Side-chain changes in a nanobody designed against a Bacillales shikimate kinase

This site on a Bacillales shikimate kinase mixes nonpolar side chains with arginines and glycine-containing stretches of backbone. A binder has to cover the nonpolar surface without leaving the neighbouring charged and polar groups deprived of both water and partners. Binding has not been measured, and all structures and outcomes described here are computed predictions.

Target sequence: MDQRTSKIVLVGFMGTGKSTVSRLLAEQLGWSRYDSDEVIEETEGKISKLFETYGEAGFRDIESKVLVSLLEAKESSVIATGGGCVLMEHNREFMLKHGFVVALTADAEHIIERVKSDTSRPLLQGDIAANVHRIMEQRKHAYDFAHLRLNTTSLTPQQAADMIMKALQDK

Starting nanobody (VHH) sequence: QVQLQESGGGLVEAGGSLRLSCLGSGLTDSFVAMGWFRQAPGKEREFVASIWRRDGSTNYADSVKGRFTISRDNAKNTVYLQMSSLKPEDTAVYYCAGLFLYGPEVWGQGTQVTVSS

Predicted complex (target, then binder):
């Protein structure tokens, strides 16, 4: 583990295990755990309302400010990011500067099965496989900037956390 | 500001037809899909139909296949739901929703459709 590393940042598509892996990492390290979307909603209001009120550009500004605040805080933390955090180049640069960035990926089949069992994603209904593939294709390069890309398809959340810990130590 | 506004709801007799419209404003290049959902009294909101921006692909719930057609006018940022052979069980508030590539689903206010027997 880099003795100066005080932030681990998880990026990745839905269904890759960011929430669970981030909790396990924080527990193992004794660090705080944050989810950027949760912090936005606690401090700024519902994300859908922010989109309606300020438009996408206005929401991206809010998202960036929250992300910067989390990354600049002195406490050590594991940060699970909302999907849009990787969109702005400024955000990607800031994540790389302040933390160890890990992209969680998974094979499309795994993500499709998670989406089928998760009724909270209504616009993906219909041909779920085709819809998931459409989004994955449009995001295929979104995570290339990360220090580590980890495919979680065949990993338990604990195995993923262990591999991230090992990768951090090898730095 | 992003807004979705439904119109075209109303009262219609069983077997009749109705066309709903959804006008989007403030949509950006990251907008990827728009669709229709409905919620009948005492029931969960359910998917009806969707249309994807880039390739025009459509999806339908089994309960409406063959009766409802979703279409779009990209120049007007408008999506339509043509409903035919309406049944009393189609009575619901119909909601338009939009999806952004890296964002939430955004919802309209809803429009009432009532199908009399």
């Amino acid at each position: 583990m880099d003795q100066r590393t005080s932030k681990i940042v998880l990026v990745g598509f839905m269904g890759t295990g960011k929430s669970t892996v981030s909790r396990l990492l924080a527990e193992q390290l004794g660090w705080s755990r944050y989810d950027s979307d949760e912090v936005i909603e606690e401090t700024e209001g519902k994300i859908s309302k922010l989109f309606e009120t300020y438009g996408e550009a206005g929401f991206r500004d809010i998202e960036s400010k929250v992300l910067v605040s989390l990354l600049e805080a002195k406490e050590s933390s594991v940060i699970a990011t909302g999907g849009g955090c990787v969109l702005m180049e400024h955000n990607r640069e800031f994540m790389l500067k302040h933390g160890f960035v890990v992209a969680l990926t998974a094979d499309a089949e795994h993500i499709i099965e998670r989406v089928k069992s998760d009724t909270s994603r209504p616009l993906l209904q219909g041909d779920i496989a085709a819809n998931v593939h459409r989004i994955m294709e449009q995001r295929k390069h979104a995570y290339d900037f990360a220090h580590l890309r980890l495919n979680t398809t065949s990993l338990t959340p604990q195995q993923a956390a262990d591999m991230i810990m090992k990768a951090l130590q090898d730095k | 500001q992003v807004q979705l506004q439904e119109s075209g709801g109303g009262l219609v007799e069983a077997g009749g037809s109705l066309r709903l419209s959804c006008l989007g404003s403030g949509l950006t290049d990251s907008f990827v899909a728009m669709g229709w959902f409905r919620q009948a009294p005492g029931k969960e909101r359910e998917f009806v139909a969707s249309i994807w921006r880039r390739d025009g692909s459509t999806n339908y719930a089994d309960s409406v296949k063959g009766r409802f057609t979703i279409s779009r006018d990209n120049a007007k940022n408008t999506v339509y739901l043509q409903m035919s052979s309406l049944k009393p069980e189609d009575t619901a508030v119909y909601y338009c929703a939009g999806l952004f590539l890296y964002g939430p689903e955004v919802w309209g206010q809803g429009t009432q459709v009532t199908v009399s027997s």

Numbering is sequential along each chain and follows no antibody scheme. In the starting model, the binder's CDR3 loop meets target Phe51, Arg60, Pro122, Leu123 and Arg139, among others. CDR2 lies against the target helix bearing Arg134, and CDR1 hydrogen-bonds to target Glu56. Each round applies script-chosen mutations to the baseline, meaning the best design so far.

Round 1 introduces Arg54Asn + Val106Leu, which is predicted to stabilize the complex. In CDR3, Val106 has no persistent contact, whereas the longer leucine reaches target Ser48 and Phe51. Binder Leu99 also gains contact with target Arg121. CDR2 position 54 only grazes target Gln138 with either side chain, so added packing is the likelier explanation, although the mutations are not tested separately. Both enter the baseline.

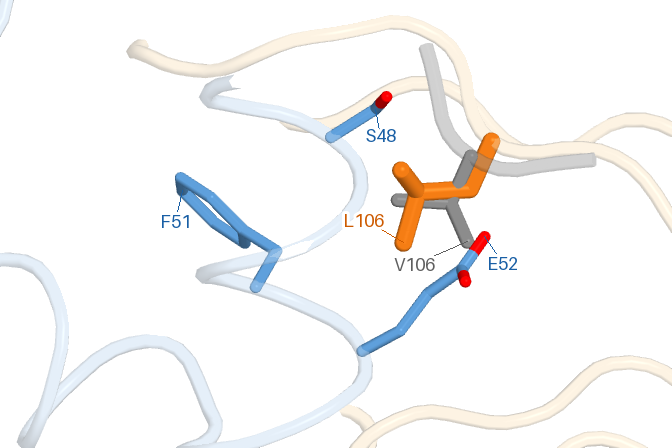
Val106Leu beside target Ser48, Phe51 and Glu52, with the old side chain in gray, the new one in orange and target residues in blue. Here and below, any dashes link polar atoms that lie close in one sampled model; the discussion ignores those that don't recur across predictions.

In round 2, Ser57Gly + Asn59Ser scores above the baseline and is carried forward. Glycine gives up the hydrogen bond from Ser57 to target Arg134, while Ser59 rests against target Gly126 as the asparagine does. These contacts do not explain why the smaller CDR2 residues are favored.

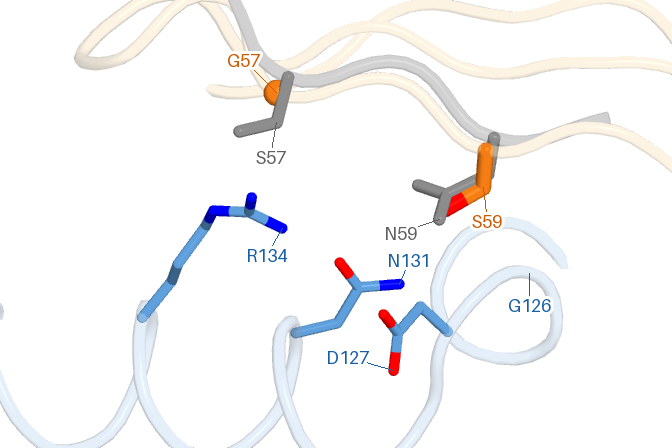
Ser57Gly + Asn59Ser with target Gly126, Asp127, Asn131 and Arg134.

Round 3 tests Gly57Ser + Leu101Glu, which ranks worse and is not kept. Ser57 recovers its hydrogen bond to target Arg134. In CDR3, Glu101 preserves the backbone hydrogen bond to target Arg139 but loses the leucine's packing against Ile135, Gln138 and Arg139. Binder Val2, Asp55 and Phe100 also lose packing. A carboxylate, costly to strip of water, is probably a poor replacement for leucine beside target Ile135.

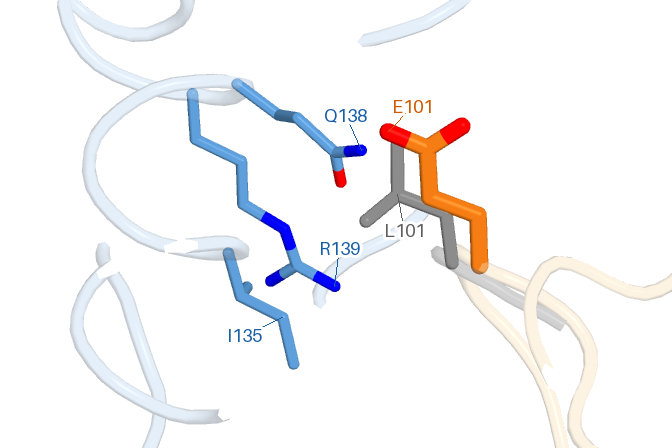
Leu101Glu with target Ile135, Gln138 and Arg139.

Val32Tyr + Pro104Glu, in round 4, is expected to reduce affinity greatly and is discarded. In CDR1, Tyr32 reaches further than valine, contacting target Gln138 and hydrogen-bonding to the Arg134 backbone. Pro104 in CDR3 fits against target Ile47, Ser48 and Phe51, of which glutamate retains only Phe51. It adds contact with target Phe59 and a salt bridge to Arg60, but lies near the like charge of Glu63. Repulsion and lost proline packing may outweigh the new bonds.

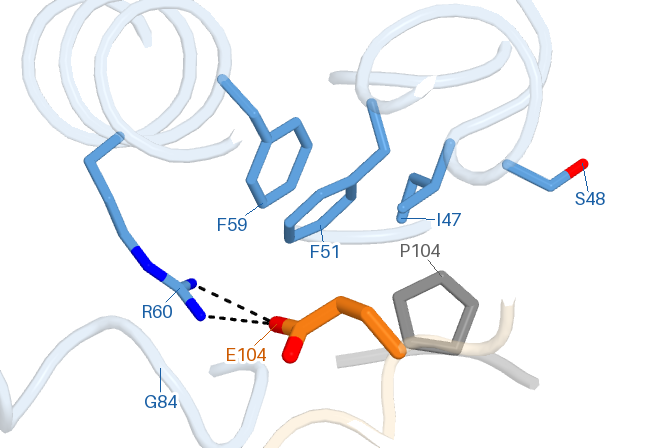
Pro104Glu with target Ile47, Ser48, Phe51, Phe59, Arg60 and Gly84.

Round 5 makes Ser59Arg + Gly103Lys, and the design scores far below the baseline, which stands. Beforehand, binder Ser59 lies against target Gly126, and Gly103 lightly brushes target Phe51, Arg60 and Arg121. The mutant cannot be placed reliably on the target, so its contacts are unknown. A long cationic side chain near those arginines could cause both crowding and repulsion.

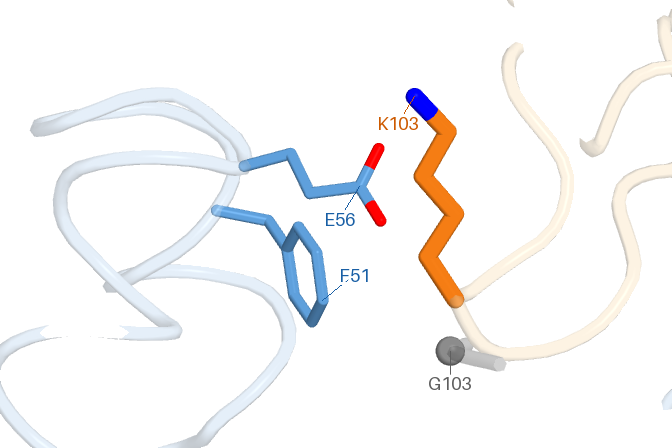
Gly103Lys with target Phe51 and Glu56.

In round 6, Trp52Gln + Leu99Ile is predicted to destabilize the complex strongly and is dropped. Trp52 in CDR2 spreads across target Leu124, Asn131, Arg134 and Ile135. Glutamine keeps the hydrogen bond to Asn131 but packs only against Arg134, suggesting that the broad ring supplies something the bond alone cannot. The change at CDR3 position 99, which shifts contact from target Arg121 to Leu123, may contribute too.

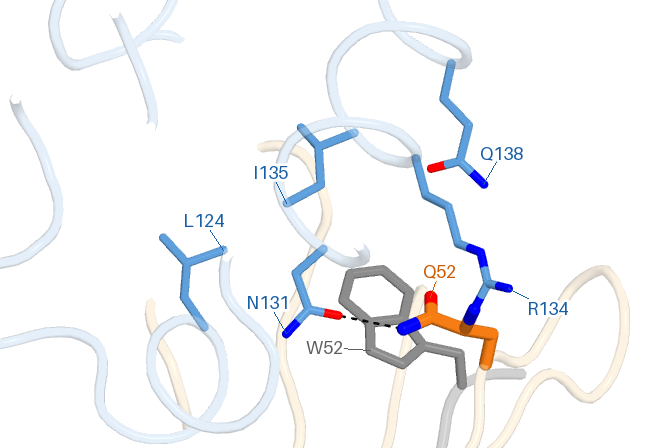
Trp52Gln with target Leu124, Asn131, Arg134, Ile135 and Gln138.

Round 7 brings Ser30Tyr + Asp55Trp, which ranks far worse and is set aside. In CDR1, the hydrogen bond from Ser30 to target Glu56 gives way to simple packing. In CDR2, Trp55 still touches target Arg134 but cannot form the aspartate's salt bridge. These charged target residues appear better served by polar partners than by aromatic bulk.

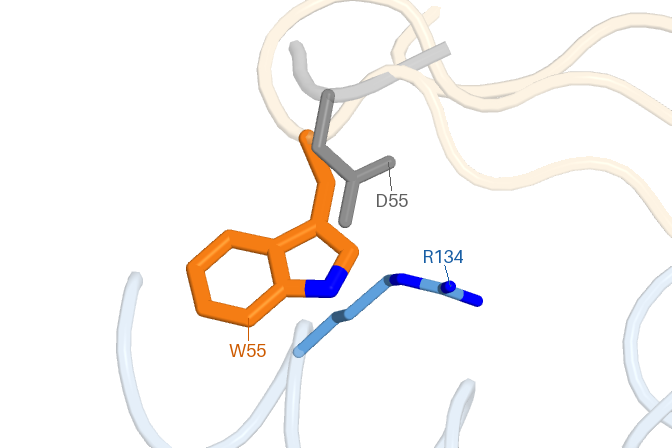
Asp55Trp with target Arg134.

With Met34Val + Asn54Leu, round 8 scores below the baseline, and neither mutation is retained. Marginal contacts disappear, between binder Met34 and target Leu123 and between binder Asn54 and target Arg134 and Gln138. Elsewhere, binder Phe37 loses target Leu123, binder Trp52 shifts from target Leu124 to Leu123, and binder Ser59 gains a hydrogen bond to the target Asp127 backbone. The cost may be indirect, but these mixed changes identify no clear cause.

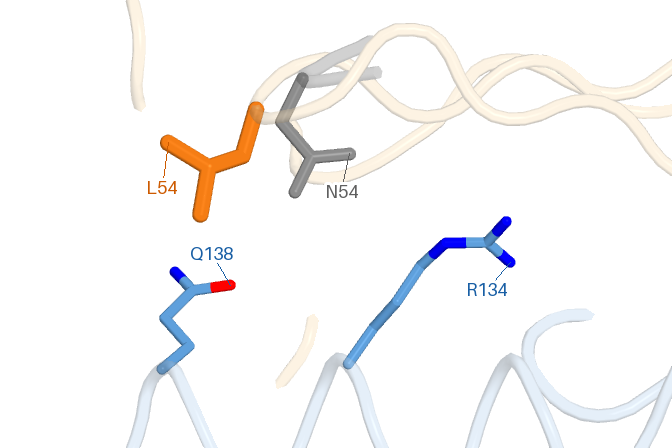
Asn54Leu with target Arg134 and Gln138.

Round 9 introduces Met34Tyr + Tyr102Pro, which is expected to enhance affinity and becomes the baseline. Tyr34, like methionine, only skims target Leu123. In CDR3, Pro102 preserves the tyrosine's backbone hydrogen bond to target Arg60 and its packing against Gly83, Gly84, Leu87 and Arg139. Binder Leu99 gains target Leu124, while Leu101 gains target Arg121 but loses Gln138 and its backbone bond to Arg139. Proline may hold the loop in a suitable shape, though its effect is not separated from that of Tyr34.

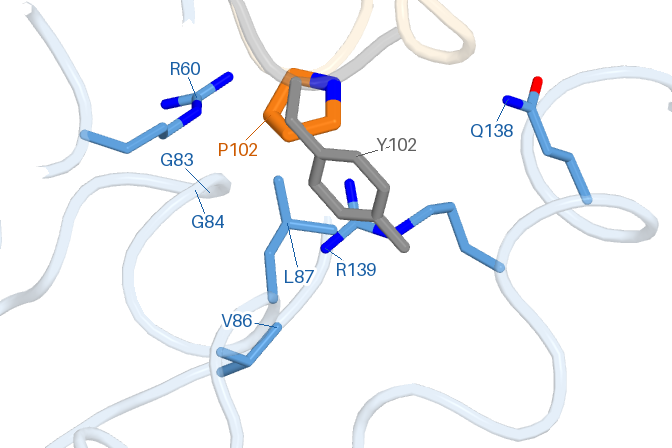
Tyr102Pro with target Arg60, Gly83, Gly84, Val86, Leu87, Gln138 and Arg139.

In round 10, Leu101Ile + Pro104Ala ranks far worse and is not adopted. In the baseline, Leu101 contacts target Arg121 and Ile135, and Pro104 contacts target Ile47, Ser48 and Phe51. No dependable bound arrangement emerges for the mutant. Both replacements are nonpolar, which suggests that side-chain shape or proline's backbone constraint matters beyond hydrophobicity.

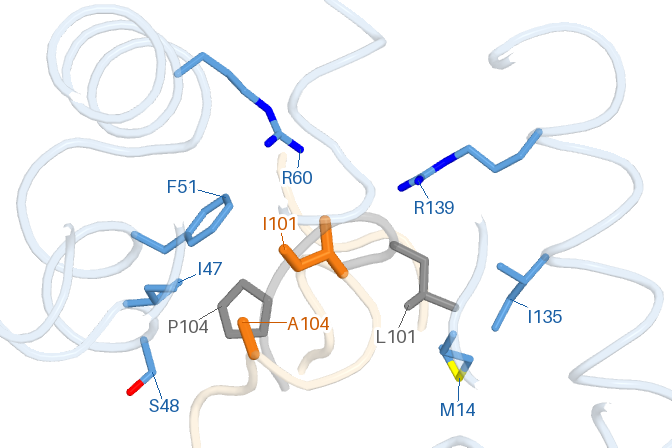
Leu101Ile + Pro104Ala with target Met14, Ile47, Ser48, Phe51, Arg60, Ile135 and Arg139.

Round 11 tests Pro102Ser + Leu106Val, which is predicted to destabilize the complex severely and is rejected. Ser102 keeps the backbone bond to target Arg60 and adds hydrogen bonds to Arg139 and the Gly83 backbone, but loses packing against Gly84, Leu87 and Arg139. Val106 touches target Phe51 in place of Ser48 and Glu52, and binder Val2 loses its backbone bond to Glu52. The new polar bonds apparently fail to make up for these losses.

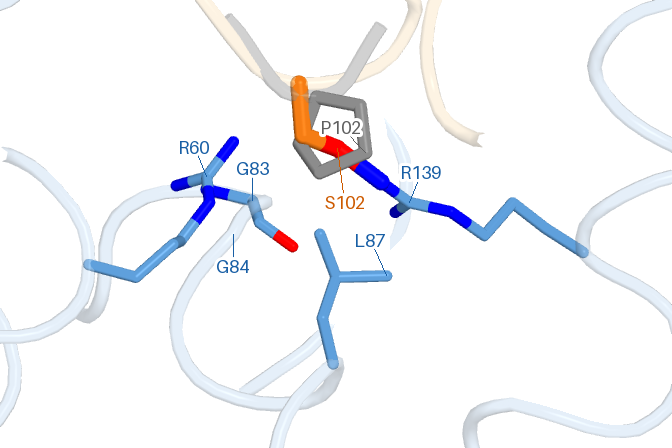
Pro102Ser with target Arg60, Gly83, Gly84, Leu87 and Arg139.

Phe100Trp + Pro102Val, in round 12, scores far below the baseline and is discarded. Trp100 meets target Phe51 just as phenylalanine does, gaining no partner for its extra bulk. Val102 keeps most of the proline's contacts but loses target Gly84, and binder Leu101 moves from target Arg121 to Gln138 and Arg139. An altered loop shape is plausible, but the contacts do not fully explain so large a penalty.

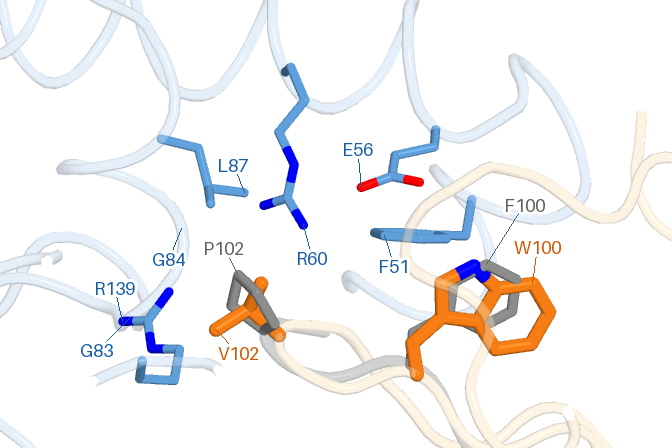
Phe100Trp + Pro102Val with target Phe51, Glu56, Arg60, Gly83, Gly84, Leu87 and Arg139.

Round 13 makes Ser59Asn + Glu105Gln, a pair expected to reduce affinity sharply, so the baseline holds. Asn59 packs against target Gly126, which serine now only grazes. In CDR3, Gln105 retains the glutamate's contacts with target Arg121, Pro122 and Leu123, including the hydrogen bond to the Leu123 backbone. The contacts thus offer no explanation, although removing a negative charge near Arg121 could weaken electrostatic attraction.

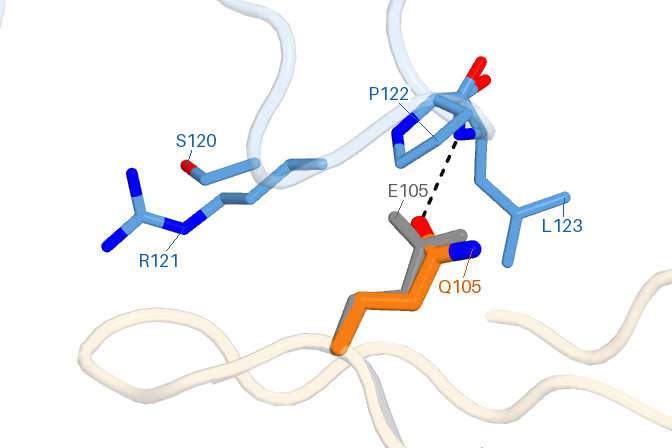
Glu105Gln with target Ser120, Arg121, Pro122 and Leu123.

In round 14, Phe100Met + Pro102Glu ranks far worse and is not kept. Met100 still meets target Phe51 and adds a backbone hydrogen bond to Arg121. Glu102 retains the proline's contacts, adding a salt bridge to target Arg139 and a hydrogen bond to the Gly84 backbone. However, binder Thr28 loses target Glu56, and binder Val2 no longer packs against Phe51. Desolvating the carboxylate, loosening the loop or removing an aromatic ring could each offset the gains.

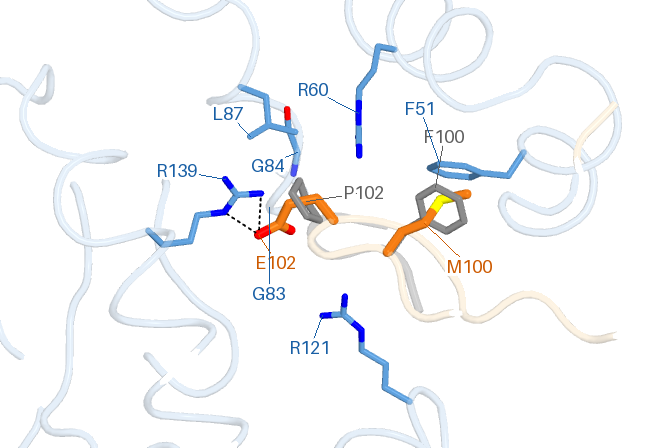
Phe100Met + Pro102Glu with target Phe51, Arg60, Gly83, Gly84, Leu87, Arg121 and Arg139.

Round 15 applies Tyr34Met + Gly103Ser, which scores far below the baseline and is dropped. Binder Tyr34 makes only glancing contact with target Leu123, while the Gly103 backbone hydrogen-bonds to target Arg121. The mutant's placement is too uncertain to assign contacts. Because earlier baselines accommodate Met34, the likelier cause is Ser103, at a position that may need glycine's small size or backbone freedom.

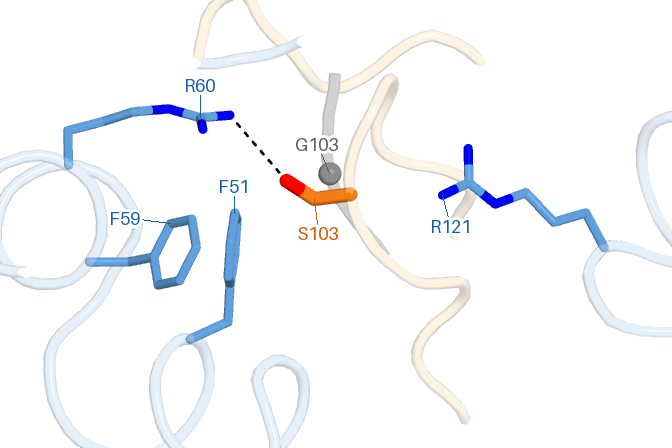
Gly103Ser with target Phe51, Phe59, Arg60 and Arg121.

In round 16, Asp29Gln + Phe100Glu is predicted to destabilize the complex greatly and is rejected. Asp29 in CDR1 has no lasting target contact, whereas Phe100 lies against target Phe51. The mutant yields no trustworthy model of the complex. Replacing an aromatic partner of Phe51 with a charge is a plausible cause, though an effect of Gln29 cannot be excluded.

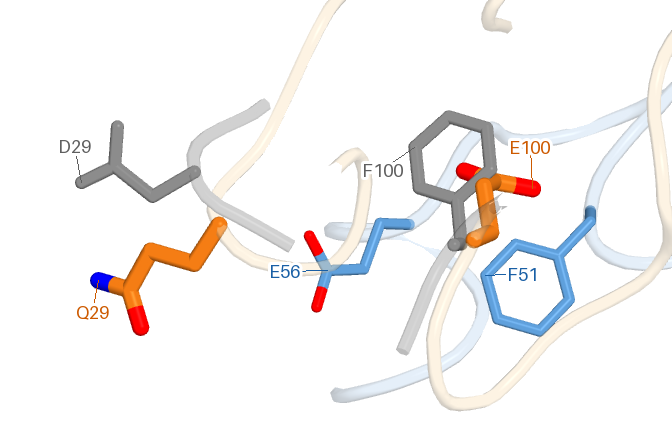
Asp29Gln + Phe100Glu with target Phe51 and Glu56.

The best design overall is that of round 9, carrying Met34Tyr + Arg54Asn + Ser57Gly + Asn59Ser + Tyr102Pro + Val106Leu. It ranks far better than the starting nanobody, and its interface is predicted with confidence.

Final sequence: QVQLQESGGGLVEAGGSLRLSCLGSGLTDSFVAYGWFRQAPGKEREFVASIWRNDGGTSYADSVKGRFTISRDNAKNTVYLQMSSLKPEDTAVYYCAGLFLPGPELWGQGTQVTVSS

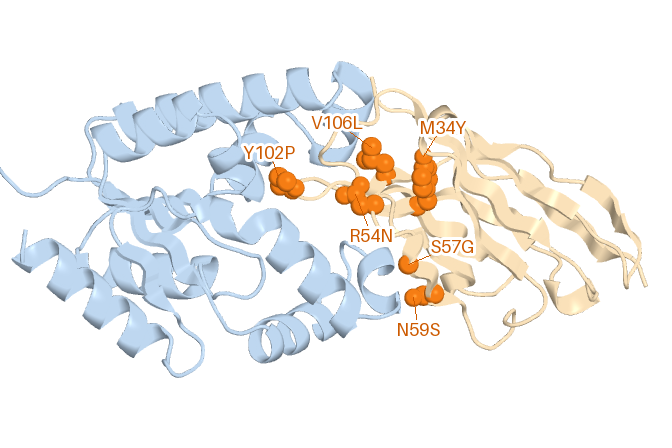
The whole final complex, with the target in pale blue, the binder in pale orange and side chains that differ from the start as orange spheres.

Since every round pairs mutations, preferences at single positions remain inferences. The predictions favor a largely nonpolar CDR3 built around Pro102, Gly103 and Pro104, with Pro102 against target Gly83, Gly84, Leu87 and Arg139, Pro104 against target Ile47, Ser48 and Phe51, and backbone hydrogen bonds to target Arg60 and Arg121. Around that segment they favor binder Phe100 against target Phe51, leucines at binder positions 99, 101 and 106, and an acidic Glu105 beside the target's Arg121 to Leu123 loop.

Outside CDR3, the favored binder has a broad aromatic Trp52 on the target's Asn131 to Ile135 stretch, Asp55 paired with target Arg134, small residues at 57 and 59, and the hydroxyl-bearing Thr28 and Ser30 facing target Glu56. Its framework contributes Val2 against target Phe51, and Phe37 and Trp107 against target Pro122. The predictions disfavor charges at binder positions 100 to 104, replacement of Gly103 or either neighbouring proline, aromatic bulk at 30 and 55, and added hydrogen bonds or salt bridges that come at the expense of packing or loop shape.